User: How can a small helical protein cover a helical surface where oily side chains lie among charged ones? The target is an ESX-1 secretion-associated protein from Micrococcales.

Target sequence: MSYASYEAALRDLSADAVAWDDLAEAFSAVNTILEGCGLARREMDGVGHMVGAEGNYNSALRTFSDLAAAAPATFTTIAQKLRDTKRTYENADGYAQWMLDQG

Starting binder: MSELEKKLKEKLEKAKDDPETRKIVEELEQEVENYILLKALLEALKQAIKYSEANPGSPEAKAFRELWGELAKRIEEMEKRFEKILEED

Structure prediction before any mutation:
């Protein structure tokens, strides 16, 4: 393990945190589009109405929407944990701590 | 569940009972849960894209395709890290 590898790991933690925040924003945008379309609401209101290709589409979108609803908060939490880890390594003795964590 | 996911869960279960690795296990456990969530989201998005082809110019169809790129890239990066972790074991 080298000091150059430590510095690269710190940059990787920052890039990873940004990537998770970007995913959170992308999922938030998609959730907003789906709410505007009313697909999840129609599925709740329109039970027993349509069968076939339209039903498959609405079912697929509802499954995605349910999973995606929690994603932004989850991804933001992950990004925060990565930033906290980076801050821990940037403190005094951070290089020694990083070396121990690499195992 | 993929073979990679199965191996990761097996590694986590063995390591949970080892107090010397508990901190590493907690971090890896969260990473595995994140990965499983992303894989489920990717599969659901694949189905949404499949049926959005009837309206390819729609805002949701475009958004799904862009999200697919970001999500697939992130999953691939995580899989590479997980494969390295499993190899080192």
């Amino acid at each position: 393990m080298s000091y150059a590898s430590y510095e690269a790991a710190l940059r990787d933690l920052s890039a990873d945190a940004v990537a998770w925040d970007d995913l959170a924003e992308a999922f938030s945008a998609v959730n907003t589009i789906l709410e505007g379309c009313g697909l999840a609401r129609r599925e709740m209101d329109g039970v027993g109405h349509m069968v076939g290709a339209e039903g498959n589409y609405n079912s697929a979108l509802r499954t995605f929407s349910d999973l995606a609803a929690a994603a932004p908060a989850t991804f933001t939490t992950i990004a925060q944990k990565l930033r906290d880890t980076k801050r821990t390594y940037e403190n005094a003795d951070g290089y020694a701590q990083w070396m121990l964590d690499q195992g | 569940m993929s073979e990679l996911e199965k191996k990761l869960k097996e590694k986590l279960e063995k390591a949970k009972d080892d107090p010397e690795t508990r901190k590493i296990v907690e971090e890896l456990e969260q990473e595995v849960e994140n990965y499983i969530l992303l894989k489920a989201l990717l599969e659901a998005l694949k189905q949404a894209i499949k049926y959005s082809e009837a309206n390819p110019g729609s805002p949701e169809a475009k958004a799904f395709r862009e999200l697919w790129g970001e999500l697939a890239k992130r999953i691939e990066e995580m899989e590479k890290r997980f494969e390295k972790i499993l190899e080192e074991d």

Reply: It has to bury nonpolar surface without stranding charges. All structures and binding effects here are computed, not measured. Each step is compared with the reference, the best design so far.

User: Is the binder change N34E tolerated without loss of affinity?

Reply: No, predicted affinity falls. N34, on helix 2, rests against target W20 and I78. The variant has no reliable pose, perhaps because a charge is costly beside those nonpolar groups.

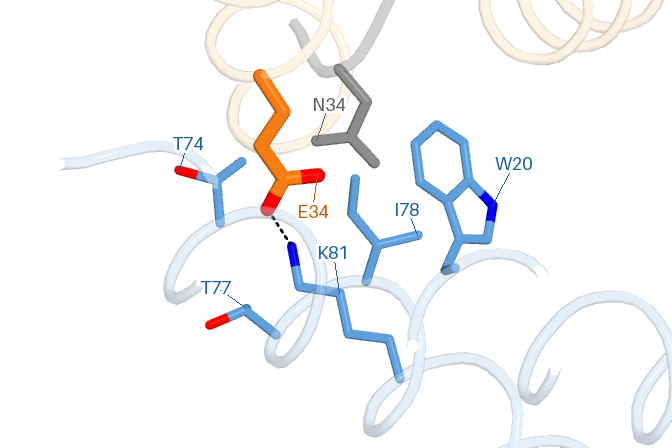
N34E near target W20 and I78, with the old side chain gray, the new one orange and target residues blue. Throughout, dashed lines are the polar contacts of just the one model drawn; the text follows the consensus of the predictions, so the two can differ.

User: How would you characterise L71E?

Reply: Unfavourable: modelled binding suffers. L71, on helix 3, only grazes target L23 and F27, yet the variant cannot be placed confidently. Those oily neighbours probably suit a carboxylate poorly.

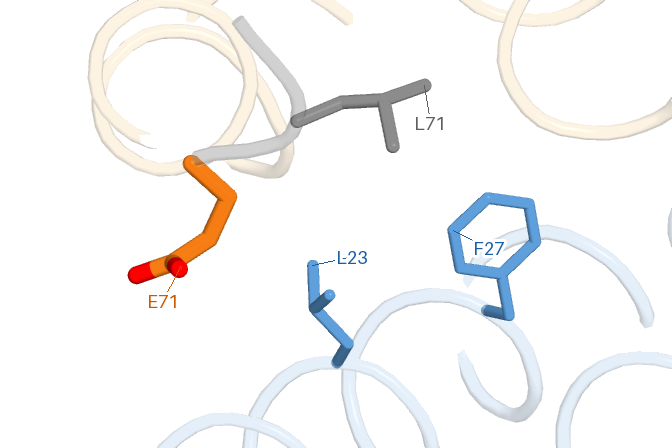
L71E laid onto the earlier pose, near target L23 and F27.

User: Claim: L45I+F64Y+R81K binds better than the reference. Agree?

Reply: Disagree; it is predicted to bind worse. In the reference, binder L45 meets target F64, binder F64 nestles among target V30, L34, L61 and F64, and binder R81 pairs with target D16. The variant's pose is uncertain. Burying tyrosine's hydroxyl may hurt, but no change is isolated.

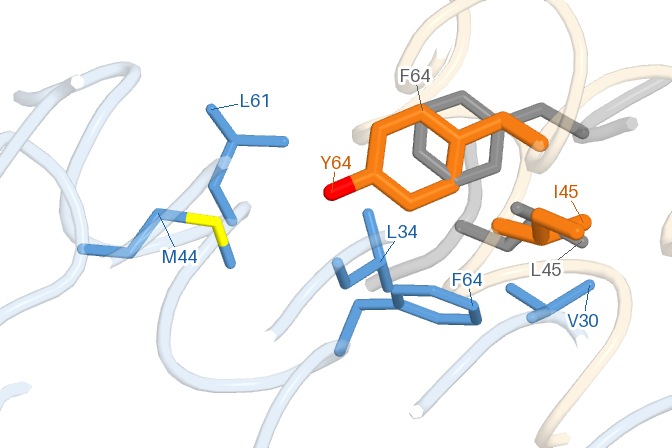
F64Y and L45I near target V30, L34, L61 and F64.

User: Does Y51M leave binding unchanged?

Reply: No, computed binding goes down, with no dependable pose. Y51, on helix 2, lies against target N56, Y57 and A60, where flexible methionine may be a poor substitute for a flat ring.

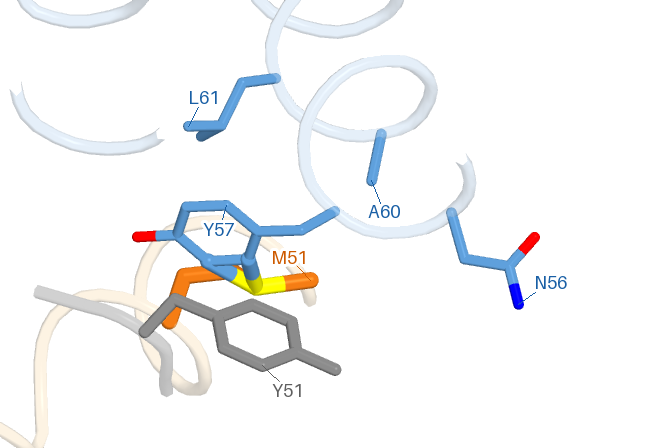
Y51M near target N56, Y57 and A60.

User: Up, down or flat for R74E?

Reply: Down, in the prediction. R74, on helix 3, forms a salt bridge with target D16 and leans on W20 and L23. The variant's placement is unclear, but glutamate would presumably repel D16.

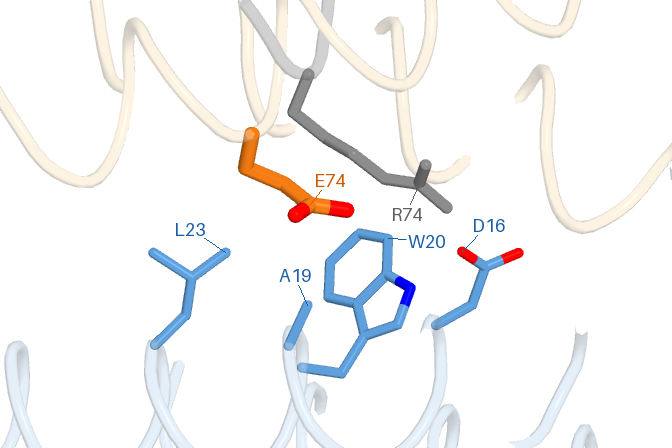
R74E near target D16, W20 and L23.

User: Is E70K an improvement or a regression?

Reply: A large predicted improvement, making it the reference. On helix 3, glutamate brushes target L23, and lysine brushes L23 and A26. Such faint contacts don't explain the gain, though positive charge may suit this generally acidic target.

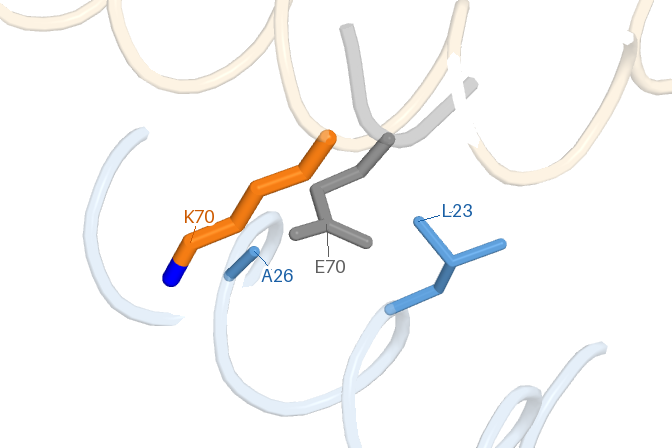
E70K near target L23 and A26.

User: Is A44L tolerated?

Reply: Yes, with expected affinity about unchanged, so A44 stays. On helix 2, leucine adds target T63 to alanine's contact with target F64. However, the pose shifts, and contacts are both gained and lost elsewhere.

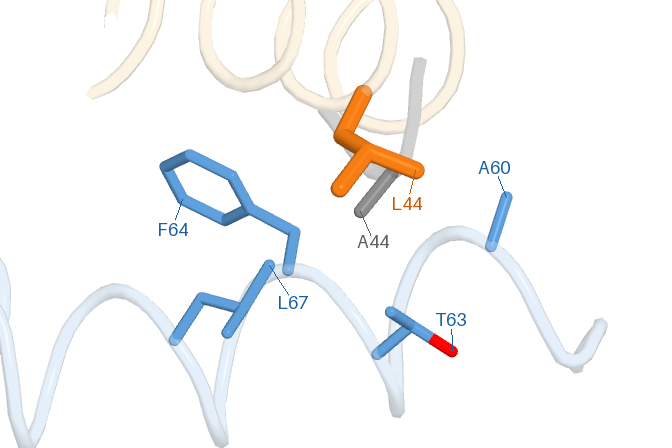
A44L near target T63 and F64.

User: What is the effect of Q30R+L71I+R74V?

Reply: Strongly unfavourable for modelled binding. Binder R30 brings like charge near target K81, and I71 keeps target F27 but loses L23. Binder V74 retains only target L23, giving up A19, W20 and the D16 salt bridge. Any of these could contribute.

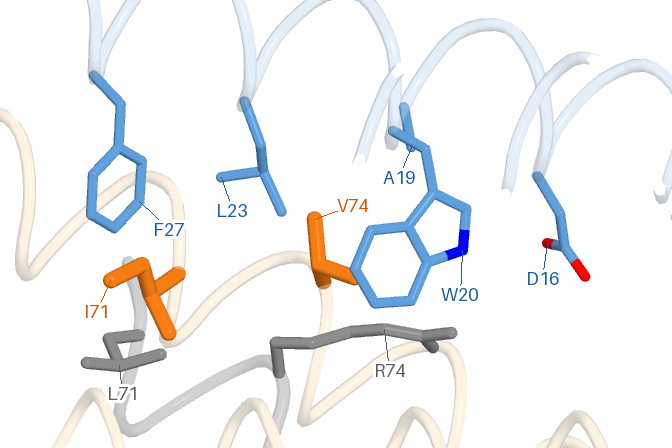
R74V and L71I near target D16, W20, L23 and F27.

User: Claim: P59L is a better binder. Agree?

Reply: Disagree; it is predicted to be about equal and is not kept. Either residue on helix 3 just skims target I33, so leucine probably buries little extra surface.

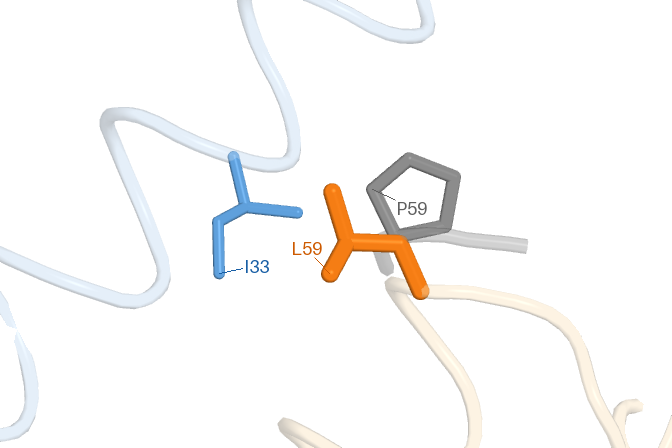
P59L near target I33.

User: Does N34S leave binding unchanged?

Reply: Yes, roughly, as computed, and N34 stays. Serine keeps target W20 but loses I78 as the pose shifts. Given N34E, this position seems to accept a small neutral group more readily than an acid.

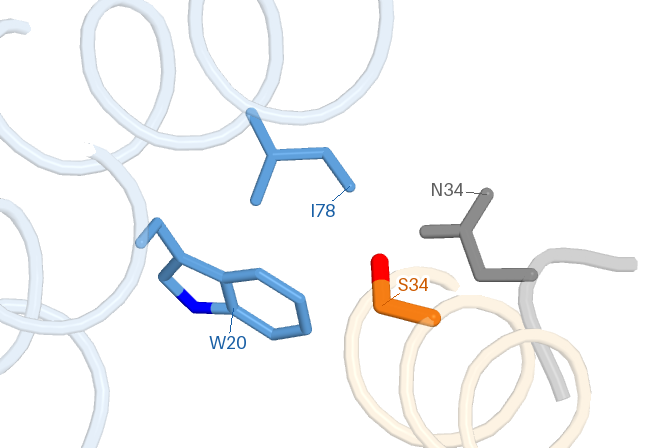
N34S near target W20 and I78.

User: Up, down or flat for E27L?

Reply: Up, by prediction, and it joins the reference. On helix 2, glutamate hardly reaches target T85 and Y89, whereas leucine settles against L10, K81 and T85. Either that packing or removing the acid could be responsible.

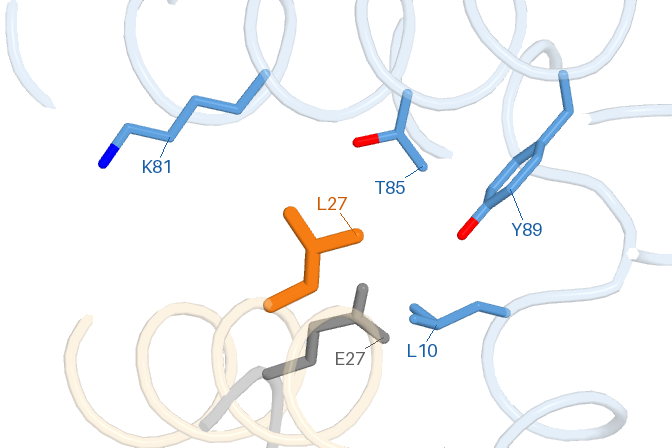
E27L near target L10, K81, T85 and Y89.

User: Is Y51K+L67N+E88R an improvement or a regression?

Reply: A large predicted regression. Binder K51 retains only target Y57. Binder L67, on helix 3, covers target A26, F27, V30 and F64, while asparagine keeps just V30. Binder R88 moves onto target S5. Lost nonpolar packing is a likely cause, though the changes aren't separated.

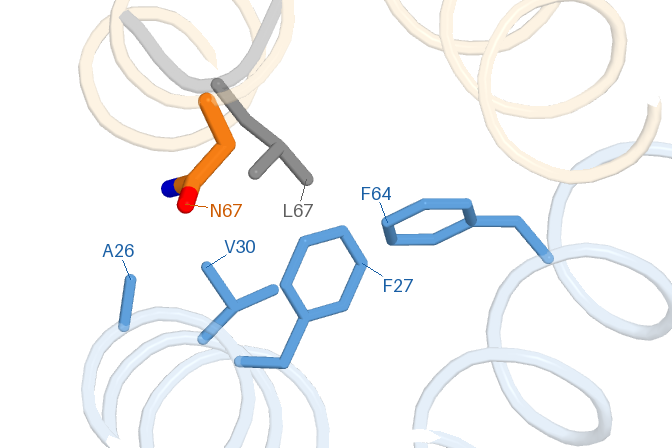
L67N near target A26, F27, V30 and F64.

User: Is K23E tolerated?

Reply: Yes, modelled affinity holds, and the reference stands. On helix 2, lysine rests on target T85, while glutamate only grazes T85 and T88. Charge seems unimportant here.

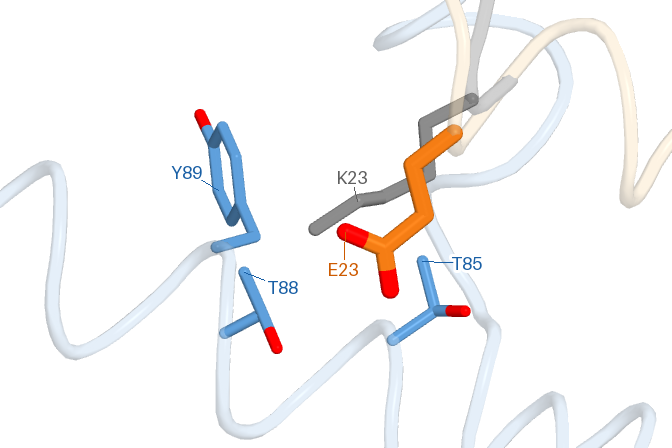
K23E near target T85 and T88.

User: How would you characterise K11R+M78I+R81K?

Reply: Neutral in predicted binding, so it is not adopted. Binder R11, on helix 1, loses faint contacts with target M1 and Y6. On helix 3, I78 still meets target W20, and K81 loses target A9 but keeps the D16 salt bridge. The main chemistry appears preserved.

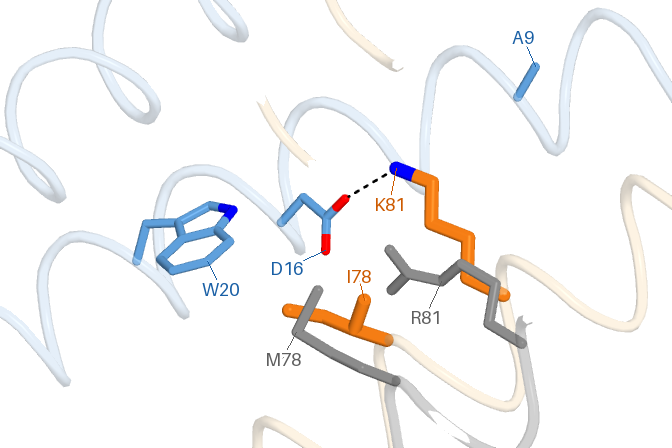
R81K and M78I near target A9, D16 and W20.

User: Claim: L27G beats the reference. Agree?

Reply: Disagree; computed binding is about equal, and leucine stays. Glycine loses target K81 and T85 and scarcely reaches L10. This suggests that E27L helps more by removing glutamate than by adding packing.

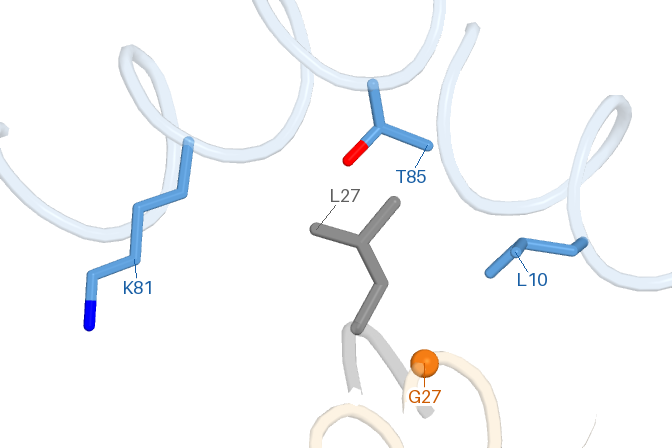
L27G near target L10, K81 and T85.

User: Does L38Q leave binding unchanged?

Reply: Yes, essentially, in the model, and L38 remains. On helix 2, both residues contact target W20, L23 and F75. Glutamine's methylenes may supply enough packing without introducing a charge.

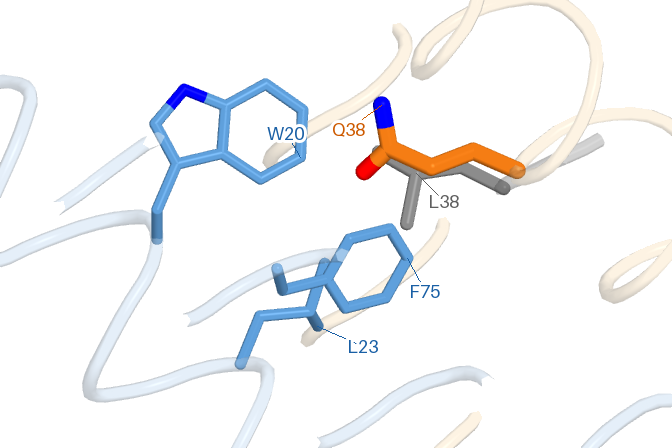
L38Q near target W20, L23 and F75.

User: Up, down or flat for E60R?

Reply: Flat, as predicted, so E60 stays. On helix 3, glutamate touches target C37 and forms a salt bridge with R41. Arginine instead meets target A40 and hydrogen-bonds to Y57, possibly an even trade.

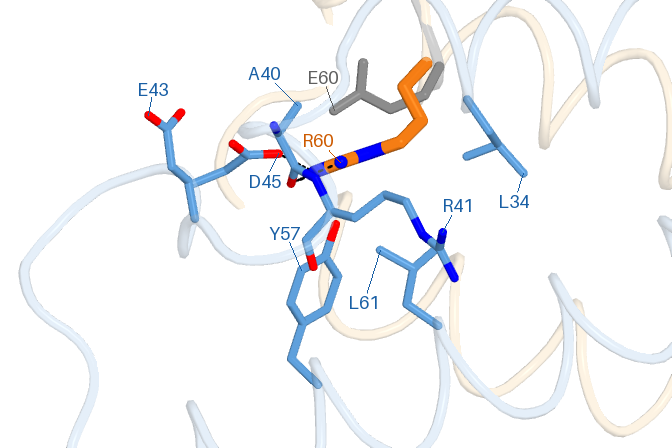
E60R near target A40, R41 and Y57.

User: Is L37F+A48L+N55F an improvement or a regression?

Reply: A predicted improvement, and it becomes the reference. On helix 2, binder F37 adds target L67, A70 and A71 to leucine's T74 and F75. Binder L48 sits against target Y57, A60, L61 and F64, where alanine made only glancing contact. In the loop, asparagine has no steady partner, while F55 reaches target R42, E54 and Y57. Broader packing plausibly outweighs a few contacts lost nearby, but no single change can be credited.

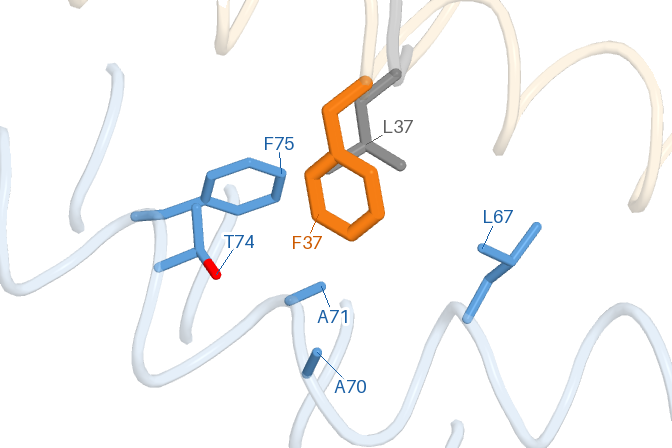
L37F near target L67, A70, A71, T74 and F75.

User: Which design is best overall?

Reply: The one carrying E27L+L37F+A48L+N55F+E70K, which is predicted to bind far better than the start, with a confidently modelled interface.

Final binder: MSELEKKLKEKLEKAKDDPETRKIVELLEQEVENYIFLKALLEALKQLIKYSEAFPGSPEAKAFRELWGKLAKRIEEMEKRFEKILEED

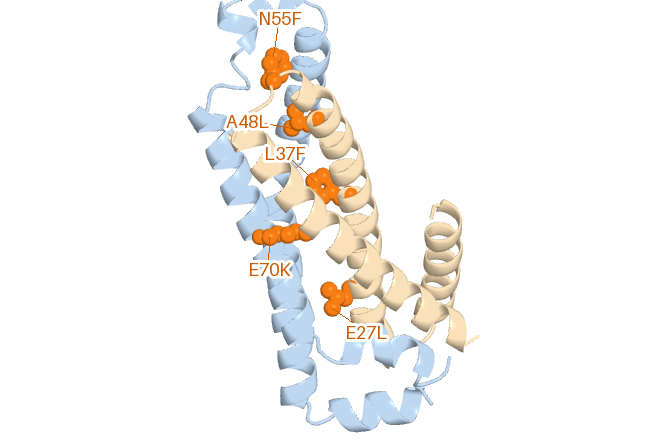
The final complex, with the target pale blue, the binder pale orange and side chains that differ from the start as orange spheres.

User: What does this target want from a binder?

Reply: The predictions favour broad nonpolar coverage from helices 2 and 3. Binder L41, L45, F64, L67 and L71 cover the patch around target F27, V30 and F64, though most are never varied alone. Larger hydrophobic residues at binder 37, 48 and 55 help as a set, and tyrosine is preferred to methionine at 51, beside target Y57.

They also favour positive side chains at binder 74 and 81, facing target D16, and lysine over glutamate at 70. Beside target W20, binder 34 and 38 accept neutral polar groups, while 23, 44, 59 and 60 tolerate the alternatives tried. The clearest thing to avoid is glutamate at binder 27, 34, 70, 71 or 74. Combinations that make the nonpolar core more polar also fare poorly in the predictions.